Scientist: The target is 5-hydroxyisourate hydrolase: MNTITTHVLDTAVGKPATGVSISLEQHGSNGWQPVSKGSTDADGRIKDLTPQGLGAGQYRLVADLASFFAASGRETLYASAQIDFVLPEQGGHYHLPFLISPWSWSTYRGS

The starting antibody Fv, numbered sequentially along each chain, is: VH: QVQLVQSGAEVKKPGASVKVSCKASGYDFEFYYIHWVRQAPGQGLEWMGKINTYEGTTKYAPRLQDRVTMTRDTSTSTVYMELSSLRSEDTAVYYCARLGNDVQEDVDVWGQGTTVTVSS VL: DVVMTQSPLSLPVTLGQPASISCKSSQSLLSKYGYNALNWFQQRPGQSPRRLIYKASNRASGVPDRFSGSGSGTDFTLKISRVEAEDVGVYYCMQSTQEPYTFGQGTRLEIK

The two are predicted to dock like this:
């Protein structure tokens, strides 16, 4: 079984992004299905995003950026940010953070 | 507490349609496909199709796809299966089921079954 | 469609003895993710089916450890190490590697 963690950092202000809605979705034979949801805590993290682990498959993390920036009165180009990824049958741990600002976002594979 | 509760038995004439409901409770409805499986008297199981409760998209067994329609209502956590142009060979018990995910382990949950009798 | 063939179709067993049910598919059930999407279901008299085994060999939650699944590719086996009275019913294999999902004909297990 695989585990996923994420971290959302607001790079415009250099702080963790609190209250960002994150959905973890699995790609199936006829569309995407959520398998976990959460909101980032004060440290920009979600505890137990994958409490039962994940098998092999195609997944995505979807972060609601529009609502987050709107809550602090900031305009943004982005509705959401998505990280599409594939997990193998052999289990592992994957840290997939979001670095966000109103006009730019990125990700990397962390540790 | 996870439950799938189906609508009651139906008696229909050939050429009619039937619509069976399946109400889910005790879990996050959008996280799981709902499948429909039927079983003619004294016979084995036949998969009819599935519905993605999050997106509303469907997949049907090719043998039935011109006669079956599956829909869902997220506000009531209910899935519907409608079978049209009924024939006597459609007489069966119809089950809805949450069959778990091959990628993520879950205990499957089945409705109690709905008997549909098609007779002239 | 993938054809699933079970044998035997009728399986009389003495209480406490082992039982074995074969399921063969017309095509490989190995998914693109490296597991075999073969399921075993039990249907007790008068009840809805329930899953016993998924991914060919994994027991579903709450299933006694006397049930085990094995096999790969096109050949699969369900074993019951010691048959109990509550095991009476019909057993179905089902493939979920490709749609439409298909079941075997069923194996009726009875106590003799």
């Amino acid at each position: 079984m695989n585990t996923i963690t994420t971290h959302v950092l607001d790079t415009a202000v250099g702080k963790p992004a609190t209250g960002v809605s994150i959905s973890l979705e699995q790609h199936g034979s006829n569309g995407w299905q959520p398998v976990s949801k959460g909101s980032t805590d004060a440290d920009g993290r979600i505890k137990d995003l994958t409490p039962q682990g994940l098998g092999a498959g195609q997944y995505r993390l979807v972060a609601d950026l529009a609502s987050f920036f709107a809550a602090s009165g900031r305009e943004t180009l982005y509705a959401s940010a998505q990280i599409d990824f594939v997990l193998p049958e052999q289990g592992g741990h994957y840290h997939l953070p979001f670095l966000i600002s109103p006009w730019s976002w990125s990700t990397y594979r962390g540790s | 507490q996870v439950q799938l509760v189906q609508s009651g038995a139906e008696v229909k004439k050939p050429g009619a349609s039937v619509k069976v409901s399946c109400k889910a409770s005790g879990y996050d409805f959008e996280f799981y496909y709902i499948h429909w499986v039927r079983q003619a008297p004294g016979q084995g199981l036949e998969w009819m199709g599935k519905i993605n409760t999050y997106e509303g998209t469907t997949k049907y067994a090719p043998r039935l796809q011109d006669r079956v329609t599956m829909t869902r209502d997220t506000s009531t956590s209910t899935v519907y299966m409608e079978l049209s142009s009924l024939r006597s060979e459609d007489t069966a018990v119809y089950y809805c089921a949450r069959l778990g995910n091959d990628v993520q382990e879950d205990v499957d949950v089945w409705g109690q079954g709905t008997t549909v009798t098609v007779s002239s | 469609d993938v054809v699933m063939t079970q044998s035997p179709l009728s399986l009389p067993v003495t209480l406490g003895q082992p039982a074995s049910i074969s399921c063969k598919s017309s095509q490989s059930l190995l998914s693109k993710y490296g597991y075999n999407a073969l399921n075993w279901f039990q249907q007790r008299p008068g009840q809805s089916p329930r899953r016993l085994i998924y991914k060919a060999s994994n027991r579903a939650s709450g299933v006694p450890d006397r049930f085990s699944g094995s096999g790969s590719g096109t050949d699969f086996t369900l074993k019951i190490s010691r048959v109990e009275a509550e095991d009476v019913g019909v057993y179905y294999c089902m493939q979920s590697t490709q749609e439409p999902y298909t079941f075997g004909q069923g194996t009726r297990l009875e106590i003799k």

Colleague: All structures and binding effects here are computed predictions, not measurements.

Scientist: The first step is heavy-chain Asp102Pro, in CDR-H3, where the aspartate has no steady contact with the target. How does it fare against the starting design?

Colleague: It is predicted to fare worse, so the start remains the running best. The variant has no reliable pose, leaving no contacts to explain the result. Proline may restrict the loop unfavorably.

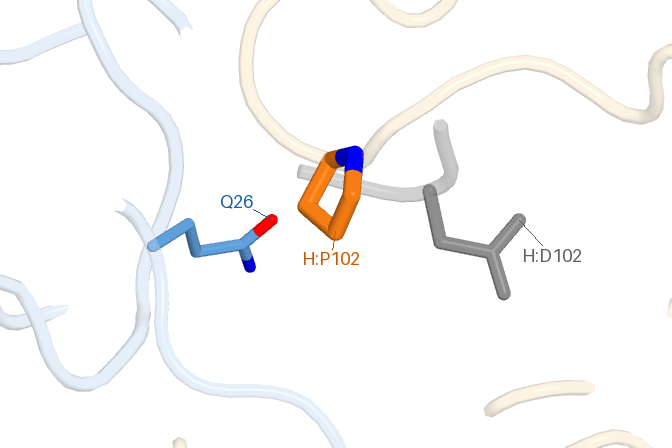
Heavy-chain Asp102Pro near target Gln26, with the old side chain gray, the new one orange and target residues blue. Dashes in these pictures mark polar contacts in a single prediction; the description keeps to bonds found in a majority of the models.

Scientist: Next door, heavy-chain Val103 rests against target Gln26 and Tyr59. Were the binder to carry Val103Gly, how would it fare?

Colleague: Far better, by prediction, and it becomes the running best. Glycine only grazes target Gly55 and Ala56, but the heavy-chain Asp102 backbone now hydrogen-bonds to target Gln26, and light-chain Lys55 meets target Glu89. Heavy-chain Asn52 and Lys59 lose their contacts with target Asn30. Removing the branched side chain probably lets the loop settle more comfortably.

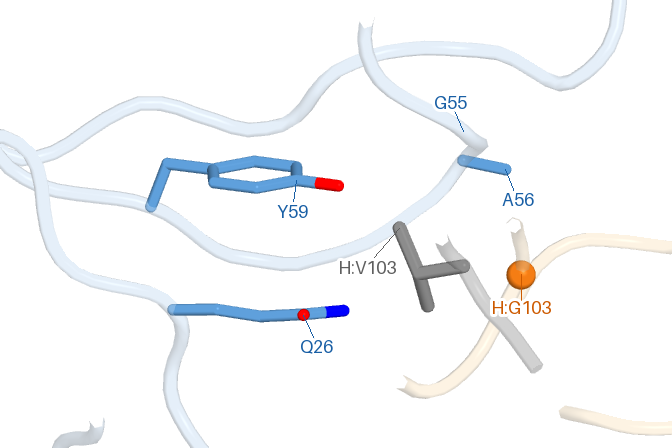
Heavy-chain Val103Gly with target Gln26, Gly55, Ala56 and Tyr59.

Scientist: Heavy-chain Phe31, in CDR-H1, lies along target Pro34, Val35, Ser36 and Lys37. Phe31Pro: good idea or bad idea for binding?

Colleague: Bad idea; predicted binding drops sharply, and phenylalanine stays. The variant cannot be placed with confidence. Proline likely covers much less of that strand than the aromatic ring does, and may also bend the loop.

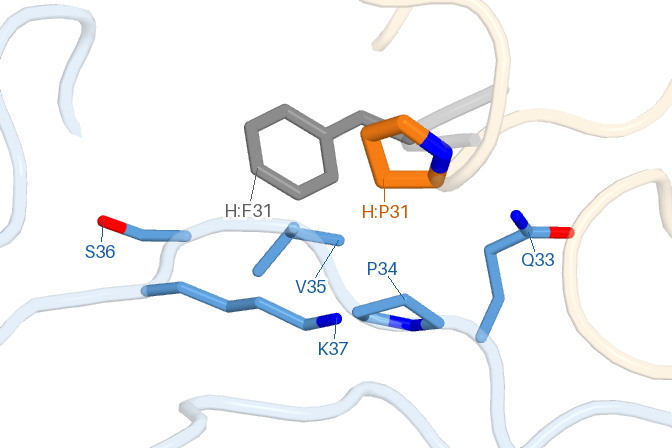
Heavy-chain Phe31Pro laid onto the earlier design's pose, beside target Gln33 through Lys37.

Scientist: In CDR-H2, heavy-chain Asn52 hydrogen-bonds to the backbone of target Trp32. Does binding survive Asn52Val intact?

Colleague: No, it is predicted to weaken greatly, so asparagine is kept. No dependable pose emerges. Valine's side chain cannot hydrogen-bond, which plausibly leaves the target backbone without a partner.

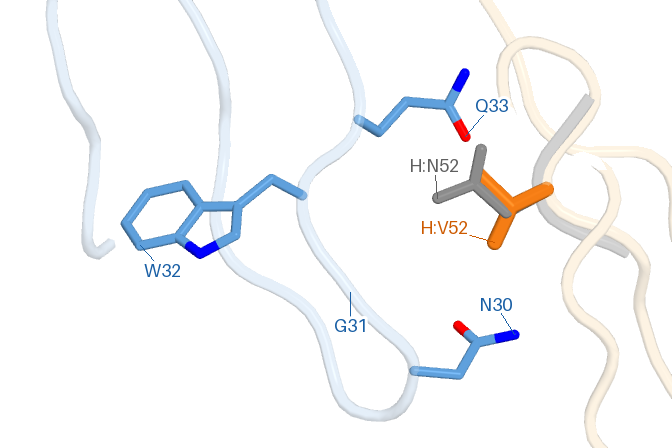
Heavy-chain Asn52Val laid onto the earlier design's pose, beside target Asn30 through Gln33.

Scientist: Heavy-chain Tyr33, in CDR-H1, hydrogen-bonds to target Asn30 and leans on target Gln33. What happens to affinity when Tyr33Ser is introduced?

Colleague: Predicted affinity rises, making this the running best. Serine hydrogen-bonds to target Gln33 through both backbone and side chain. Heavy-chain Lys50 and Thr57 now press against target Asn30, and heavy-chain Asn52 regains its bond to that residue's backbone, though heavy-chain Glu30 loses its salt bridge to target Lys37. The smaller residue seems to make room for the target loop.

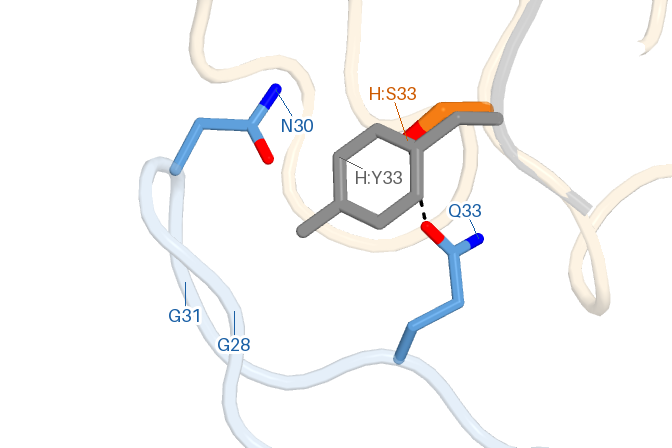
Heavy-chain Tyr33Ser with target Gly28, Asn30, Gly31 and Gln33.

Scientist: Heavy-chain Tyr54, in CDR-H2, sits against target Pro34. Briefly, how does Tyr54Met compare with the running best?

Colleague: It fares far worse in the predictions and is set aside. Its pose is too uncertain to read contacts from. Aromatic rings stack well on proline, and flexible methionine is probably a poor replacement for that flat surface.

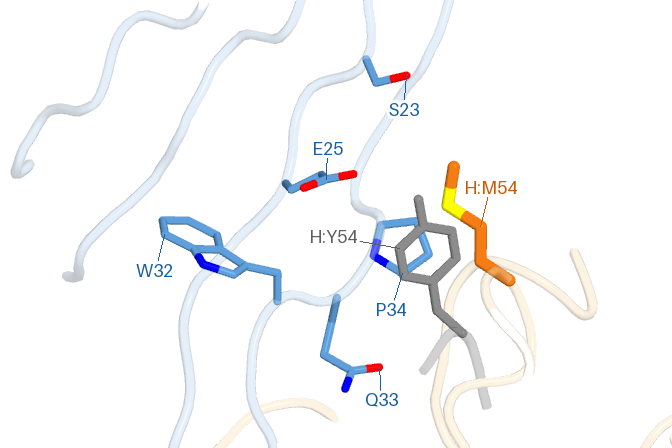
Heavy-chain Tyr54Met with target Glu25, Trp32, Gln33 and Pro34.

Scientist: Its neighbor, heavy-chain Glu55, touches target Gly31 and Trp32 and hydrogen-bonds to the latter's backbone. Were the binder to carry Glu55Asp, how would it do?

Colleague: It is expected to do worse, so glutamate stays. Aspartate only brushes target Asn30 and Trp32. The heavy-chain Ser33 backbone also loses its bond to target Gln33, and heavy-chain Thr57 its packing against target Asn30. With the charge unchanged, shorter reach is the likely problem.

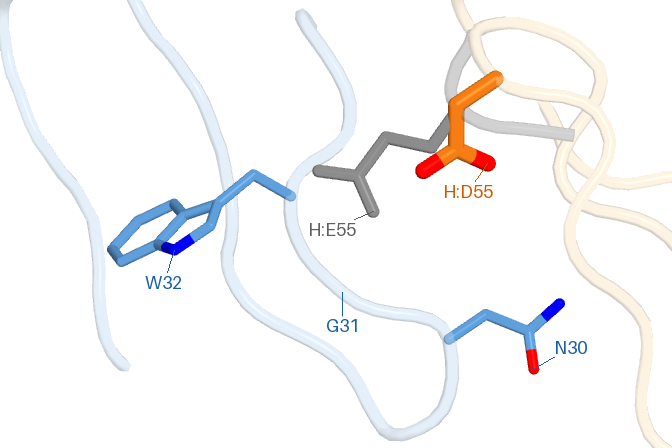
Heavy-chain Glu55Asp with target Asn30, Gly31 and Trp32.

Scientist: Heavy-chain Asn52 now bonds to the backbones of target Asn30 and Trp32. Is Asn52Ile a good or a bad idea?

Colleague: A bad one; modelled binding falls steeply, and the running best stands. As with valine, there is no trustworthy pose. A larger nonpolar side chain apparently cannot make up for the amide's hydrogen bonds.

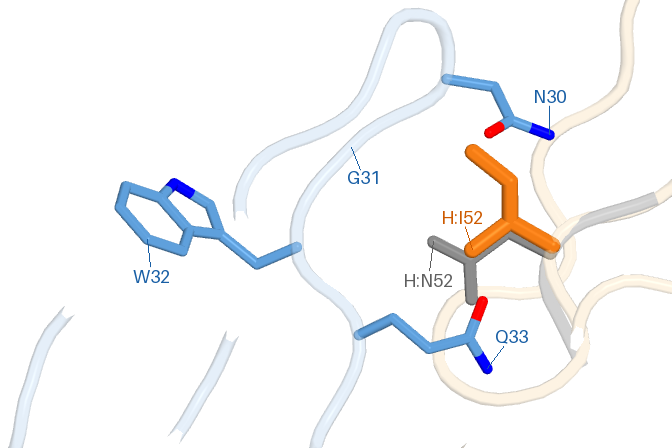
Heavy-chain Asn52Ile laid onto the earlier design's pose, beside target Asn30 through Gln33.

Scientist: Heavy-chain Ser33 has its backbone and side-chain bonds to target Gln33. Does binding survive Ser33Asn intact?

Colleague: Yes, predicted binding is about the same, and the running best keeps serine. Asparagine makes only faint contact with target Asn30 and Gln33. That suggests serine's advantage over tyrosine owes more to shedding bulk than to its own hydrogen bonds.

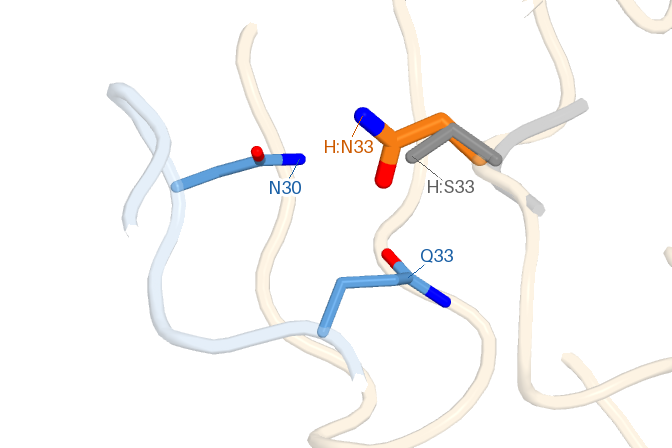
Heavy-chain Ser33Asn with target Asn30 and Gln33.

Scientist: Heavy-chain Gly103 just skims target Gly55 and Ala56. What happens to affinity with Gly103Lys?

Colleague: Computed affinity falls, so glycine stays. Lysine lies against target Val35 and bonds to its backbone, and several CDR-H2 contacts shift, but the heavy-chain Asp102 backbone loses its bond to target Gln26. That bond is also absent with valine, so a side chain here may hold the loop out of position, even while making contacts of its own.

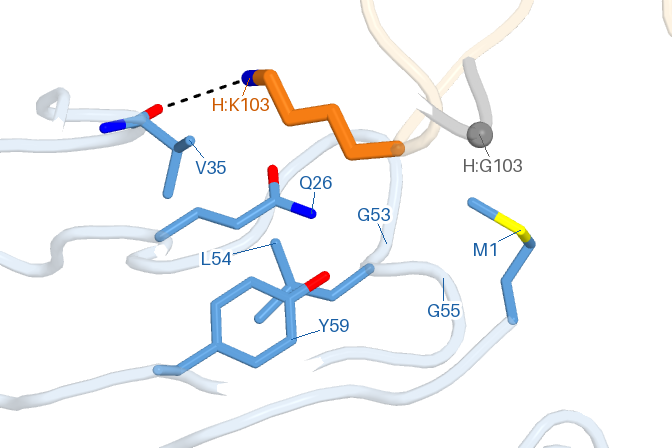
Heavy-chain Gly103Lys, the old binder laid onto the new pose, with target Gln26, Val35, Gly55 and Tyr59.

Scientist: The next step pairs heavy-chain Phe31Val and Asn52Thr. The phenylalanine covers target Pro34 through Lys37, and the asparagine bonds to the target backbone at Asn30 and Trp32. How does the pair fare against the running best?

Colleague: It is predicted to fare far worse, and neither substitution is kept. No convincing pose is found. Valine may be too small for the strand and threonine too short for the backbone bonds, but their effects cannot be separated here.

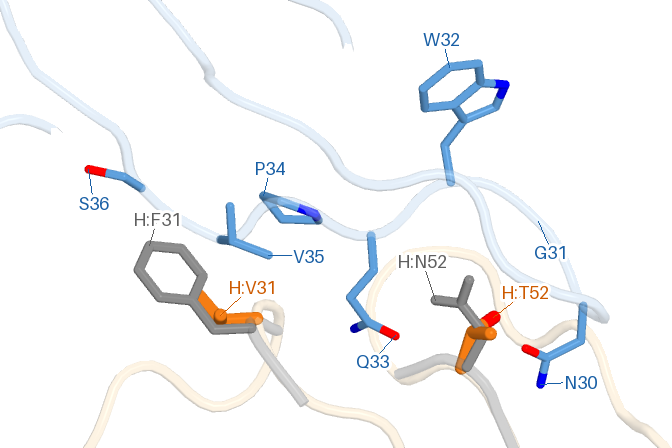
Heavy-chain Phe31Val and Asn52Thr laid onto the earlier design's pose, beside target Asn30 through Ser36.

Scientist: The heavy-chain Asp102 backbone bonds to target Gln26, and light-chain Glu99, in CDR-L3, hydrogen-bonds to target Ser29. Were the binder to carry heavy-chain Asp102Pro with light-chain Glu99Asp, how would it fare?

Colleague: Better, the predictions say, and both substitutions enter the running best. Both hydrogen bonds persist, while heavy-chain Thr57 loses its packing against target Asn30, so the contacts do not explain the gain. Proline alone fares worse in the starting design, beside heavy-chain Val103. It may suit the loop better beside glycine, or the light-chain aspartate may supply the benefit; this step isolates neither.

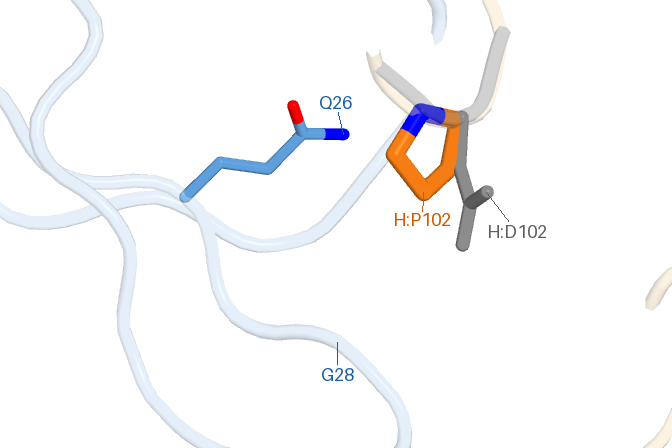
Heavy-chain Asp102Pro with target Gln26 and Gly28.

Scientist: Heavy-chain Ser33 still hydrogen-bonds to target Gln33. Ser33Tyr in this background: good idea or bad idea?

Colleague: Bad idea; predicted binding drops a long way, and serine remains. Tyrosine rests on target Gln33 without those bonds. Heavy-chain Lys50 loses contact with target Asn30, although heavy-chain Gln104 gains one with target Leu54. Again, the ring seems too bulky for a close fit.

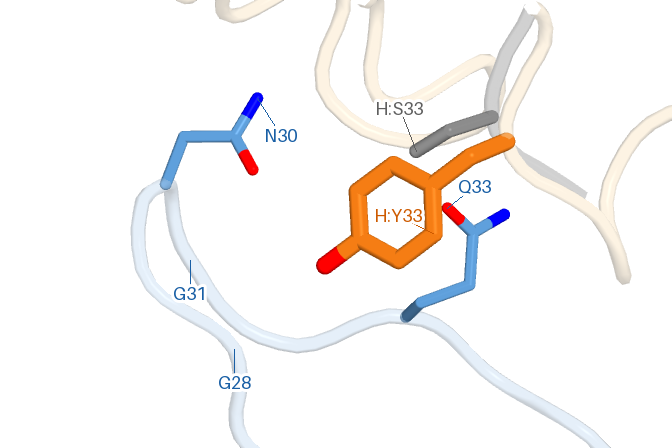
Heavy-chain Ser33Tyr with target Gly28, Asn30, Gly31 and Gln33.

Scientist: The backbone of heavy-chain Glu30, in CDR-H1, bonds to target Gln33, and light-chain Asp99 bonds to target Ser29. Does binding survive heavy-chain Glu30Gln plus light-chain Asp99Leu intact?

Colleague: No, it is predicted to weaken, and both are dropped. Glutamine keeps the backbone bond, while leucine touches target Ser29 without hydrogen-bonding, and light-chain Tyr33 loses contact with target Ala56. The missing bond to the serine is a plausible cause, but each substitution also removes a negative charge, and neither is tested alone.

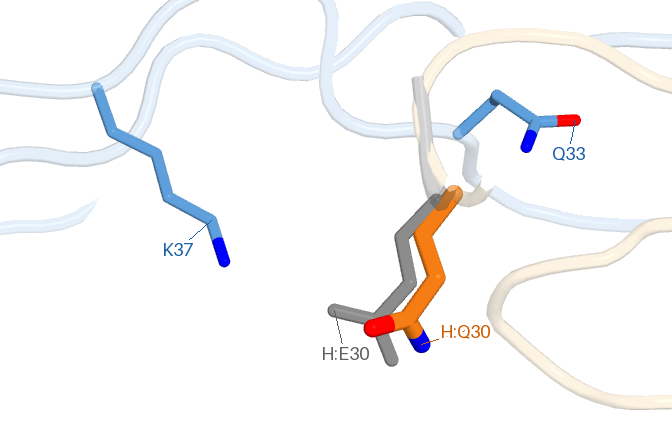
Heavy-chain Glu30Gln with target Gln33 and Lys37.

Scientist: Which design ranks best overall?

Colleague: The one carrying heavy-chain Tyr33Ser, Asp102Pro and Val103Gly with light-chain Glu99Asp. It is predicted to bind far better than the start, with a confidently modelled interface. Its sequence is: VH: QVQLVQSGAEVKKPGASVKVSCKASGYDFEFYSIHWVRQAPGQGLEWMGKINTYEGTTKYAPRLQDRVTMTRDTSTSTVYMELSSLRSEDTAVYYCARLGNPGQEDVDVWGQGTTVTVSS VL: DVVMTQSPLSLPVTLGQPASISCKSSQSLLSKYGYNALNWFQQRPGQSPRRLIYKASNRASGVPDRFSGSGSGTDFTLKISRVEAEDVGVYYCMQSTQDPYTFGQGTRLEIK

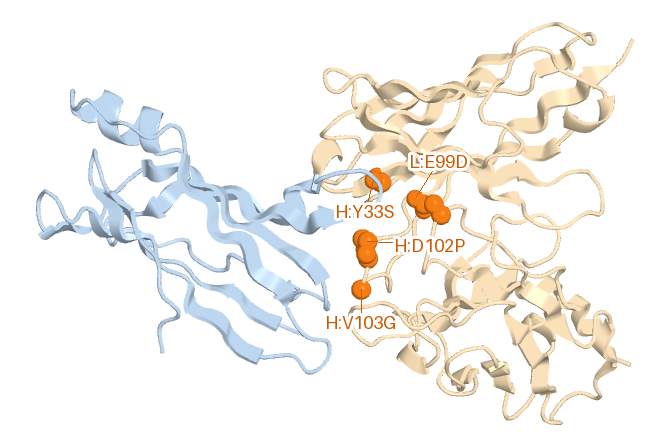
The whole final complex, target pale blue and binder pale orange, with side chains that differ from the start as orange spheres.

Scientist: What does this target want from a binder?

Colleague: The predictions favor a close fit along target Ser29 through Lys37. On the heavy chain, that means aromatic rings at 31 and 54 against the strand around target Pro34, with asparagine at 52 and the reach of glutamate at 55 to bond to the target backbone. A small polar residue suits heavy-chain 33, and glycine suits heavy-chain 103. Heavy-chain Pro102 and light-chain Asp99 are favored as a pair, bonding to target Gln26 and Ser29 respectively.

Other modelled contacts go untested, including heavy-chain Lys50, Thr57 and Lys59 around target Asn30, heavy-chain Gln104 with the backbone of target Gln52 and Gly53, and a salt bridge from light-chain Lys55 to target Glu89.

The predictions argue against losing either aromatic ring, putting valine or isoleucine at heavy-chain 52, shortening heavy-chain 55 and, less certainly, making light-chain 99 nonpolar. They also disfavor bulk at heavy-chain 33 and 103, where leaving room appears to matter more than adding contacts.